Target, a DUF4442 domain-containing protein from a Deltaproteobacteria bacterium: MSLAVIDQALRGVPYVASLGIRVEEARAGHVVLRIPYGKTVTNHAGAISTGAIFSVGEMAAAVVLATHPVLGKLVSLQKSARVKYFVPATKDVTAHASVTSEMVRGVEGGIGTGTAQVEVPVKVLDGHGTDVAELLCTFTFRAR

Starting binder, a nanobody (VHH): EVQLVESGGGLVQAGGSLRLSCVASGIDSGFGFAAWYRQPPGNERDWVATIWQYGTSYADSVKGRFTVSRDNAKNTLYLQMNSLEPEDTATYYCWDLPDDIWGQGTLVTVSS

Modelled complex:
């Protein structure tokens, strides 16, 4: 799987492009997205907007589900999200999301009953590995 | 095994229209995150259009002229191409994210 093909497809989504979001890593059930630090995503105080941080975080959750060979074939809908912001970001940040086997089993166990959902945790880090934010994005699933 | 097969290409005069199809076989889940690309003669593959649950998006060079859509009952992805220009001449490919596979392509030639 070529990272460039996936990155180019995602950058074609207008919202992703407007934030400068790039795919840094992508493989089945694993994704790292980056927002470059710059004026299009910063507030008047020079920090990356909490809205932009939330957006790269929720996009990482949505993308990681789309990369998974089982979950990516289901229809997912983000139902809710919870976010905690720890420190301002004055440099590039990355959003990290992974799909675990427990998440897959949870979705599969619920799909037959119409109750399939999963929480996707996302960590947003700066270039030094400092926690900038954490998200917990809740998705529901159904067969397409 | 999932396979993608494009069709609908051909020779068309500038200003004309074509509709491309991409049929997925081997599953009946339909298309989720999918895209159209094109490869002009002697050039690299360029992104054309994307469709997924958050909507559709288009390269600037085709915006307003091309429309991507899908019919999941038929496991088919479409690209409607209107107001074709000679620079749209290319082999067109569909691509599917969960399976990370490409079709074989369908040639579109736009004559001036």
């Amino acid at each position: 799987m070529s990272l460039a093909v996936i990155d180019q497809a995602l950058r074609g989504v207008p919202y992703v492009a407007s934030l400068g979001i790039r795919v840094e890593e992508a493989r089945a059930g694993h994704v790292v997205l980056r927002i470059p630090y710059g004026k299009t995503v910063t507030n008047h105080a020079g920090a990356i907007s909490t809205g932009a941080i939330f957006s790269v975080g929720e996009m990482a959750a949505a993308v990681v589900l789309a990369t998974h060979p089982v979950l990516g074939k289901l229809v997912s809908l983000q139902k809710s999200a919870r976010v905690k912001y720890f420190v301002p970001a004055t440099k590039d940040v990355t959003a990290h999301a992974s799909v675990t086997s427990e998440m897959v089993r949870g979705v599969e166990g619920g799909i037959g009953t119409g109750t399939a959902q999963v929480e996707v945790p996302v960590k947003v880090l700066d270039g030094h590995g400092t926690d900038v934010a954490e998200l917990l994005c809740t998705f529901t699933f159904r067969a397409r | 095994e999932v396979q993608l097969v494009e069709s609908g290409g051909g020779l068309v005069q500038a200003g004309g229209s074509l509709r491309l199809s991409c049929v997925a076989s081997g599953i009946d889940s339909g298309f989720g995150f999918a895209a159209w690309y094109r490869q002009p003669p002697g050039n690299e593959r360029d992104w054309v259009a994307t469709i997924w649950q958050y909507g559709t998006s288009y390269a600037d060079s085709v915006k307003g002229r091309f429309t991507v859509s899908r019919d999941n009952a038929k496991n088919t992805l479409y690209l409607q191409m209107n107001s074709l220009e000679p620079e749209d001449t290319a082999t067109y490919y569909c691509w599917d994210l969960p399976d990370d596979i490409w079709g074989q392509g369908t040639l579109v030639t736009v004559s001036s």

The target site comprised a helical stretch from V5 to G12, another helical surface around M59, A62 and A66, and a flank containing K73 and S76. The binder met the first with framework residues Y37 and W47, CDR2 residue T50 and CDR3 residue W95. Its W52 and Y54 lay against the second, and its D99 formed a salt bridge with target K73.

Nothing was measured experimentally: all structures and binding effects are computational predictions. Numbering runs sequentially along each chain, without an antibody scheme. Each variant was made from the best design so far, called the parent.

## Variant 1: L97→S + P98→L

With L97→S + P98→L in CDR3, predicted binding was worse. L97 had packed on target I6 and A66, whereas serine lay against M1. L98 kept proline's contacts with target G72 and K73 and added T67, but the pose shifted. Lost hydrophobic packing or a looser loop could have been responsible.

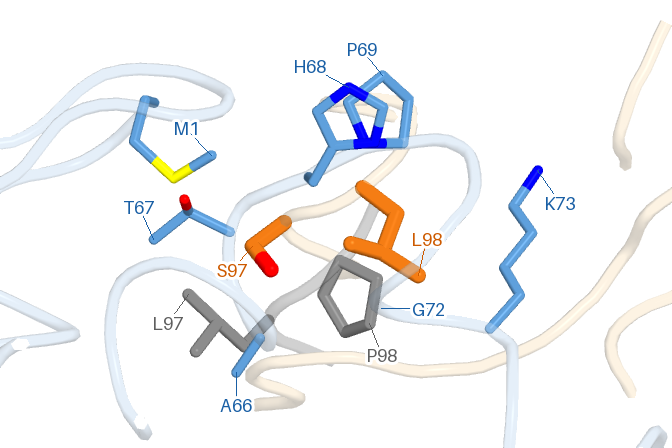
L97→S + P98→L near target M1, A66, T67 and K73, with old side chains gray, new ones orange and target residues blue. Only one of the repeated predictions is pictured each time, with dashes for its possible hydrogen bonds; the text goes by what most predictions agree on, which may be fewer bonds.

## Variant 2: L97→D + P98→F

With L97→D + P98→F, modelled association deteriorated sharply. No reliable pose emerged, so the new contacts were unknown. A charge would plausibly suit target I6 and A66 poorly, though the two mutations could not be separated.

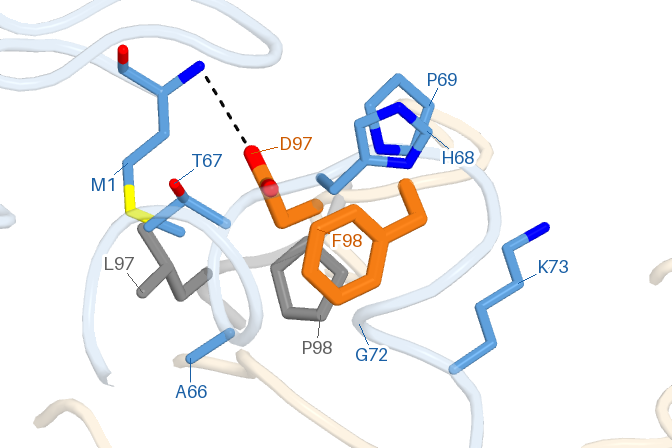
L97→D + P98→F near target M1, A66, G72 and K73.

## Variant 3: T50→S + Y54→L

The prediction for T50→S + Y54→L in CDR2 was, in a word, worse. T50 had hydrogen-bonded to the backbone of target A9, which serine only grazed. Position 54 moved from target A62 to M59. Both side chains became smaller, and either could have loosened the fit.

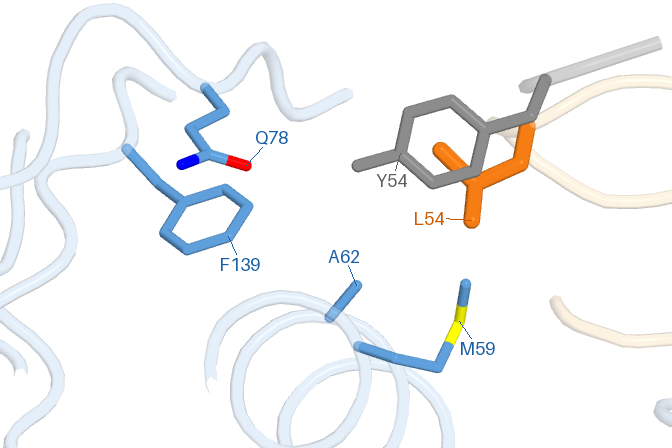
Y54→L near target M59, A62 and F139.

## Variant 4: D100→F

When the binder took on D100→F, its predicted engagement was impaired. This CDR3 position left target M1 for A28 and T67. The new aromatic packing evidently brought no net benefit, for reasons the contacts did not reveal.

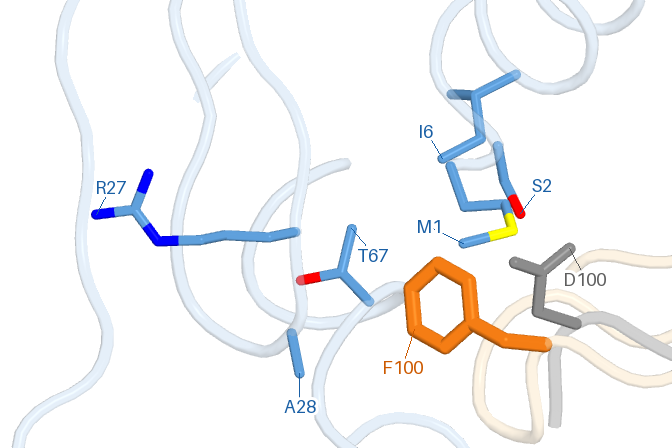
D100→F near target M1, A28 and T67.

## Variant 5: T50→M

The T50→M substitution reduced predicted affinity. Methionine packed on target A9 but had no hydroxyl to bond with its backbone. A long, flexible side chain was apparently a poor substitute for compact, polar threonine.

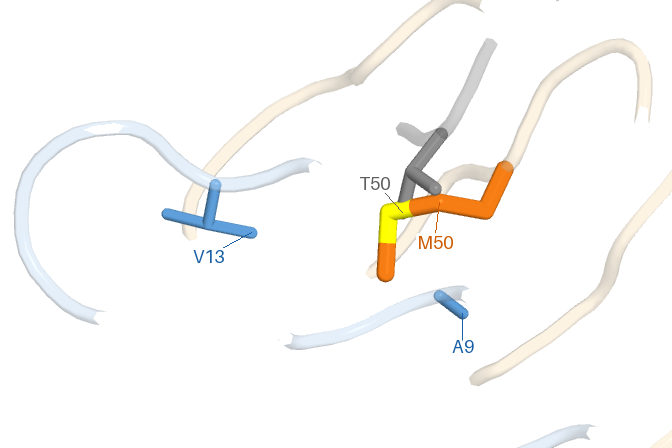
T50→M near target A9 and V13.

## Variant 6: F33→M + Y54→W

As for F33→M + Y54→W, the binder was predicted to bind better. In CDR1, methionine preserved the packing on target A9 and L10. W54 kept target A62 and also reached F139, while the backbone of binder D28 gained a hydrogen bond to target K73. The larger ring may have covered the hydrophobic surface more fully, but neither mutation was tested alone. This variant became the parent.

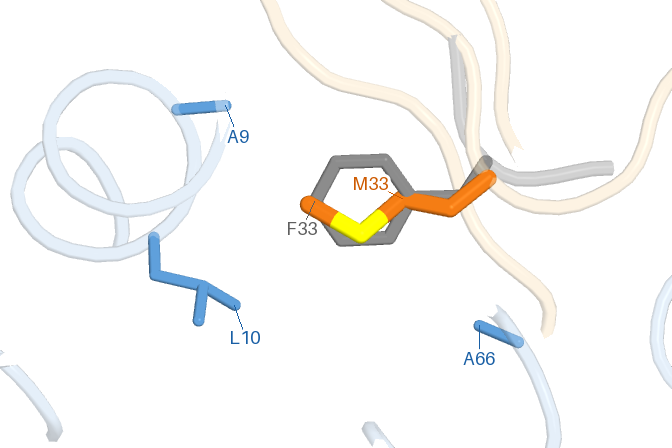
F33→M near target A9, L10 and A66.

## Variant 7: W95→M + D100→W

With W95→M + D100→W, predicted association held roughly steady, and the parent was kept. M95 retained target V5 but exchanged I6 for S2. W100 gave up aspartate's hydrogen bonds to target S2, spread over A26, R27 and A28, and bonded to the T67 backbone. Gains and losses may have cancelled.

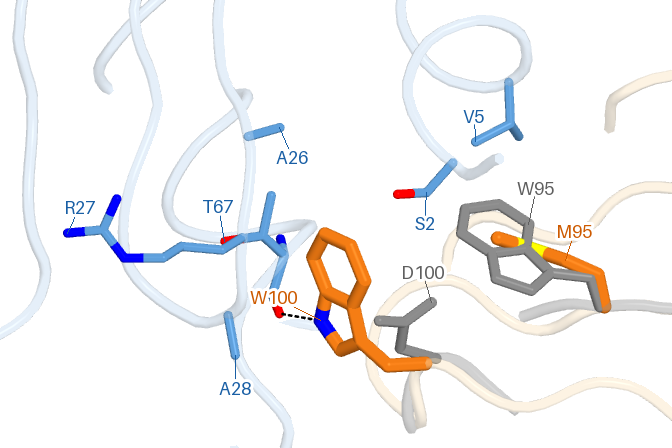
W95→M + D100→W near target S2, V5, R27 and T67, with the old binder laid onto the new pose.

## Variant 8: D28→P

For D28→P in CDR1, the computed verdict was worse. The backbone hydrogen bond to target K73 disappeared, and proline found no stable contact. Neighbouring S29 picked up a bond to K73, but binder Y37 lost its bond to the target V5 backbone. Proline's rigidity may have displaced the loop.

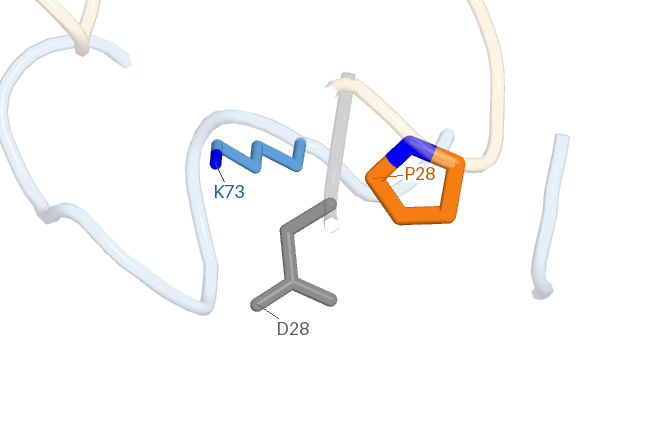
D28→P near target K73, with the old binder laid onto the new pose.

## Variant 9: L97→F

Once the binder carried L97→F, its predicted engagement was severely impaired. Leucine had fitted among target M1, I6 and A66, whereas phenylalanine yielded no trustworthy pose. Hydrophobicity alone seemed insufficient here, perhaps because the space could not accept a rigid ring.

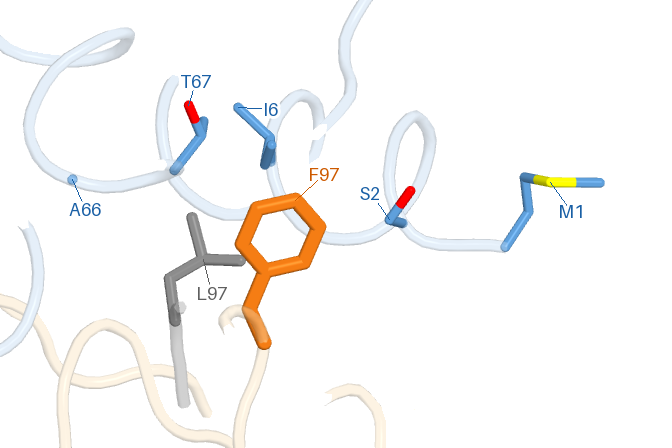
L97→F near target M1, I6 and A66.

## Variant 10: S57→G

The S57→G substitution in CDR2 enhanced predicted affinity. Serine had packed on target V13, while glycine only brushed G12, V13 and P14. Binder T50 gained packing on target A9 and V13, and W54 on Y15, although hydrogen bonds to target S2 and S76 were lost. Removing the side chain may have let CDR2 settle closer. The mutation was carried forward.

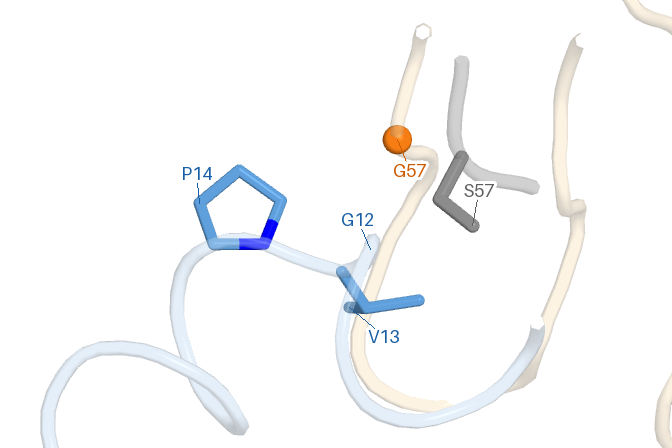
S57→G near target G12, V13 and P14.

## Variant 11: D28→E

As for D28→E, the binder was expected to bind about as well as its parent, which stayed in place. Aspartate had scarcely reached target R144, while the longer glutamate packed on it and formed a salt bridge. Solvent exposure may have made that pairing worth little.

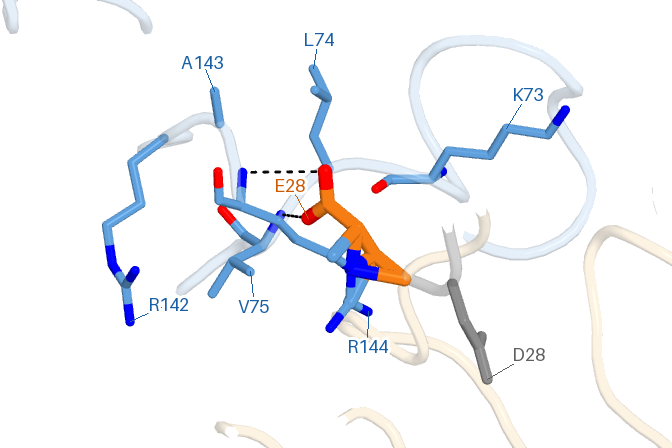
D28→E near target K73, R142 and R144.

## Variant 12: T56→H

With T56→H in CDR2, modelled association improved. Both residues made only glancing contact near target P14, so direct contacts did not explain the gain. Elsewhere, binder G30 gained a backbone hydrogen bond to target K73, W52 packed on A66, and Q53 bonded to the S76 backbone, while W54 lost Y15 and E58. The effect was possibly indirect. This variant became the parent.

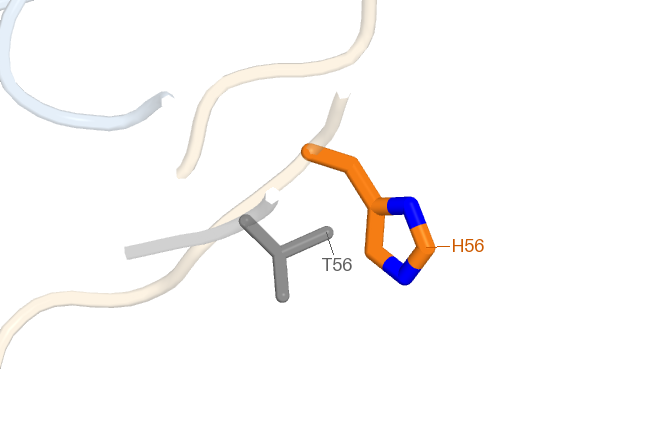
T56→H, with no target residue close enough to be drawn.

## Variant 13: F31→L + W95→L

The predicted result of F31→L + W95→L was worse binding. In CDR1, L31 gained a backbone hydrogen bond to target R144, which phenylalanine had only skimmed. L95 kept target V5 but lost I6 and A9, and binder Y37 and T50 lost their bonds to that helix. Reduced helix coverage was a plausible cause, though it was not isolated.

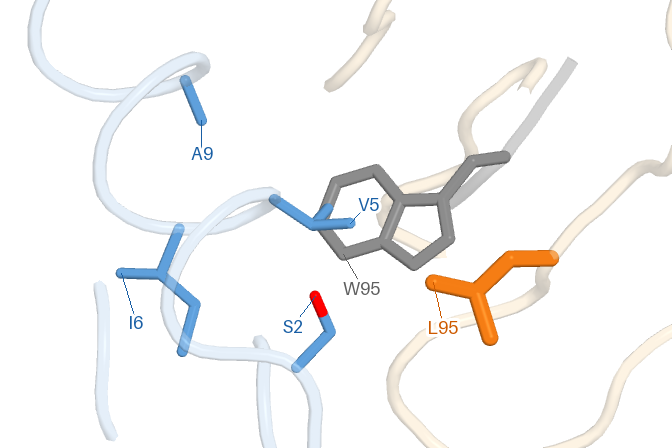
W95→L near target V5, I6 and A9.

## Variant 14: T50→S

When the binder took on T50→S alone, its expected engagement was greatly impaired. Serine kept the hydrogen bond and packing with target A9 but lost G12. The parent's backbone-to-backbone bond between binder G57 and target G12 also vanished, as did the bond from G30 to target K73. Threonine's methyl group therefore seemed to help seat CDR2, beyond what a hydroxyl alone could do.

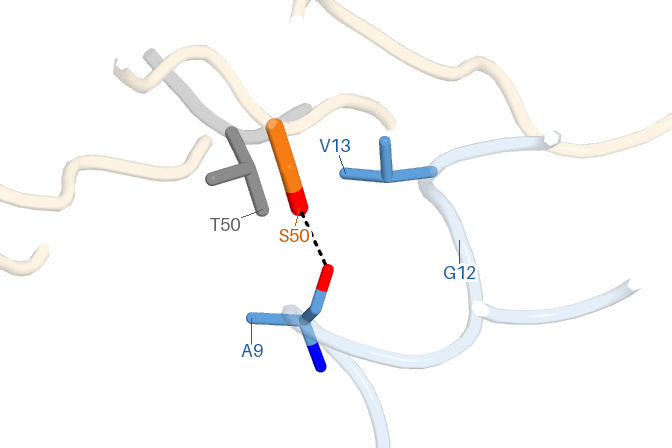
T50→S near target A9, G12 and V13.

## Variant 15: P98→A

The P98→A substitution was about neutral for predicted affinity and was not retained. Alanine kept target G72 and K73 but lost T67, H68 and P69. Binder L97 picked up T67, which may have compensated. The proline ring appeared dispensable.

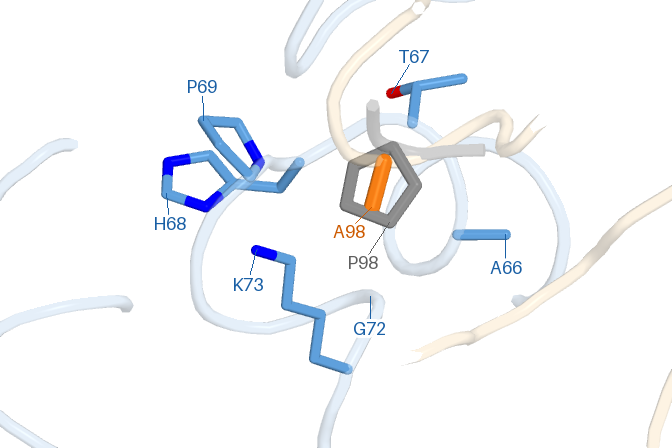
P98→A near target T67, P69, G72 and K73.

## Variant 16: P98→F + D99→L

As for P98→F + D99→L, predicted binding ended up far worse. Phenylalanine contacted the same target residues as proline, but L99 lost the salt bridge to target K73 and found no lasting partner. Binder Y37 also let go of target V5. The missing charge was a plausible cause, although bulk at position 98 could have contributed.

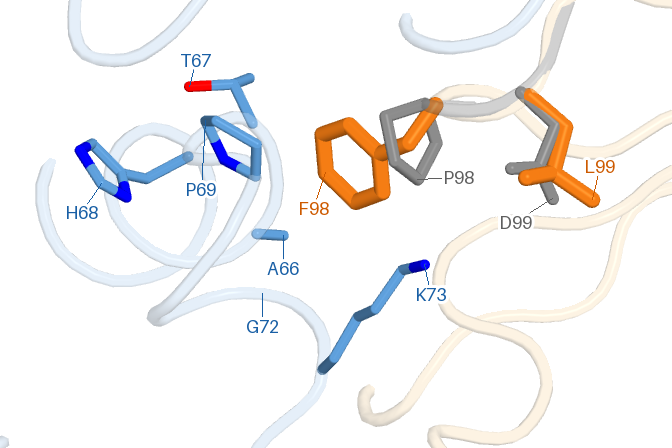
P98→F + D99→L near target T67, P69 and K73, with the old binder laid onto the new pose.

## Variant 17: G32→Y + G57→H

With G32→Y + G57→H, computed association deteriorated markedly. In CDR1, G32 had merely brushed target G72, whereas tyrosine packed on A66 and hydrogen-bonded to S76. H57 packed on target V13 and P14 but lost the backbone bond to G12, and binder W52 lost target A62 and V63. Either added side chain may have pushed the loops out of place.

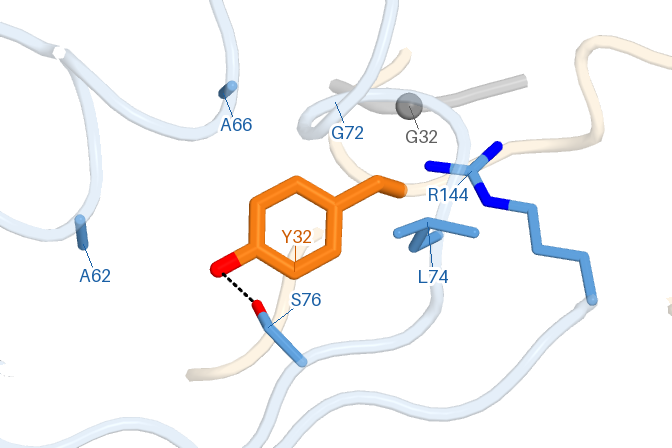
G32→Y near target A66, G72 and S76.

## Variant 18: G32→L + G55→S

For G32→L + G55→S, the prediction came out worse. L32 gained packing on target L74, V75 and R144, while position 55 in CDR2 stayed at the fringe near V13. Binder G30, W52 and W54 lost their respective contacts with target K73, A66 and A62. Replacing either glycine may have disturbed loop shape.

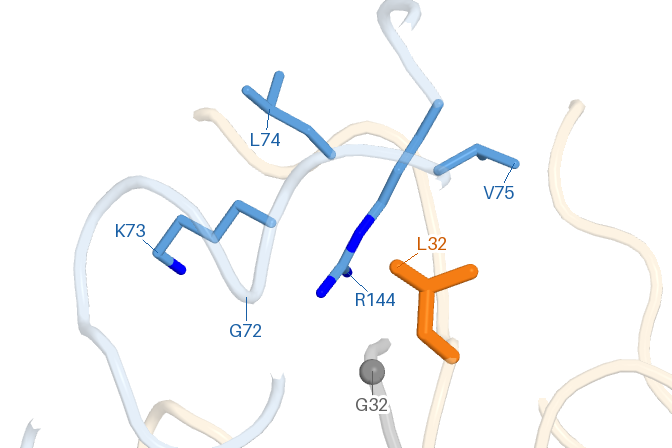
G32→L near target L74, V75 and R144.

## Final design

The best design was variant 12, carrying F33→M + Y54→W + T56→H + S57→G. It was predicted to bind far better than the starting nanobody, with a confidently modelled interface.

Final sequence: EVQLVESGGGLVQAGGSLRLSCVASGIDSGFGMAAWYRQPPGNERDWVATIWQWGHGYADSVKGRFTVSRDNAKNTLYLQMNSLEPEDTATYYCWDLPDDIWGQGTLVTVSS

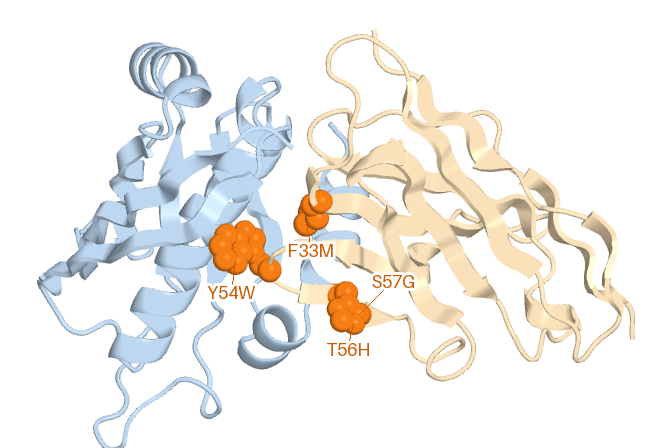
The final complex, with the target pale blue, the binder pale orange and side chains that differ from the start as orange spheres.

## What the target wants

The predictions favored close hydrophobic packing supported by hydrogen bonds to the target backbone. Binder Y37, W47, W95 and W102 covered the target helix from V5 to G12. Binder W52 spanned target L10, V13 and the surface from M59 to A66, with W54 beside it on A62 and F139. W54 was favored together with M33.

The clearest preferences in the binder were threonine at 50, leucine at 97 against target I6, and glycine at 57 beside target G12. Histidine was favored at 56 despite little direct contact. Position 98 accepted proline or alanine, and an acidic residue at 99 appeared worth keeping opposite target K73.

The predictions argued against serine or methionine at 50, proline at 28, and phenylalanine at 97 or 100. Polar residues at 97 and bulky ones at 32 or 98 also fared poorly, though only in paired mutations. Added contacts at the edge of the site did not reliably improve predicted binding, particularly when existing packing and backbone bonds were lost.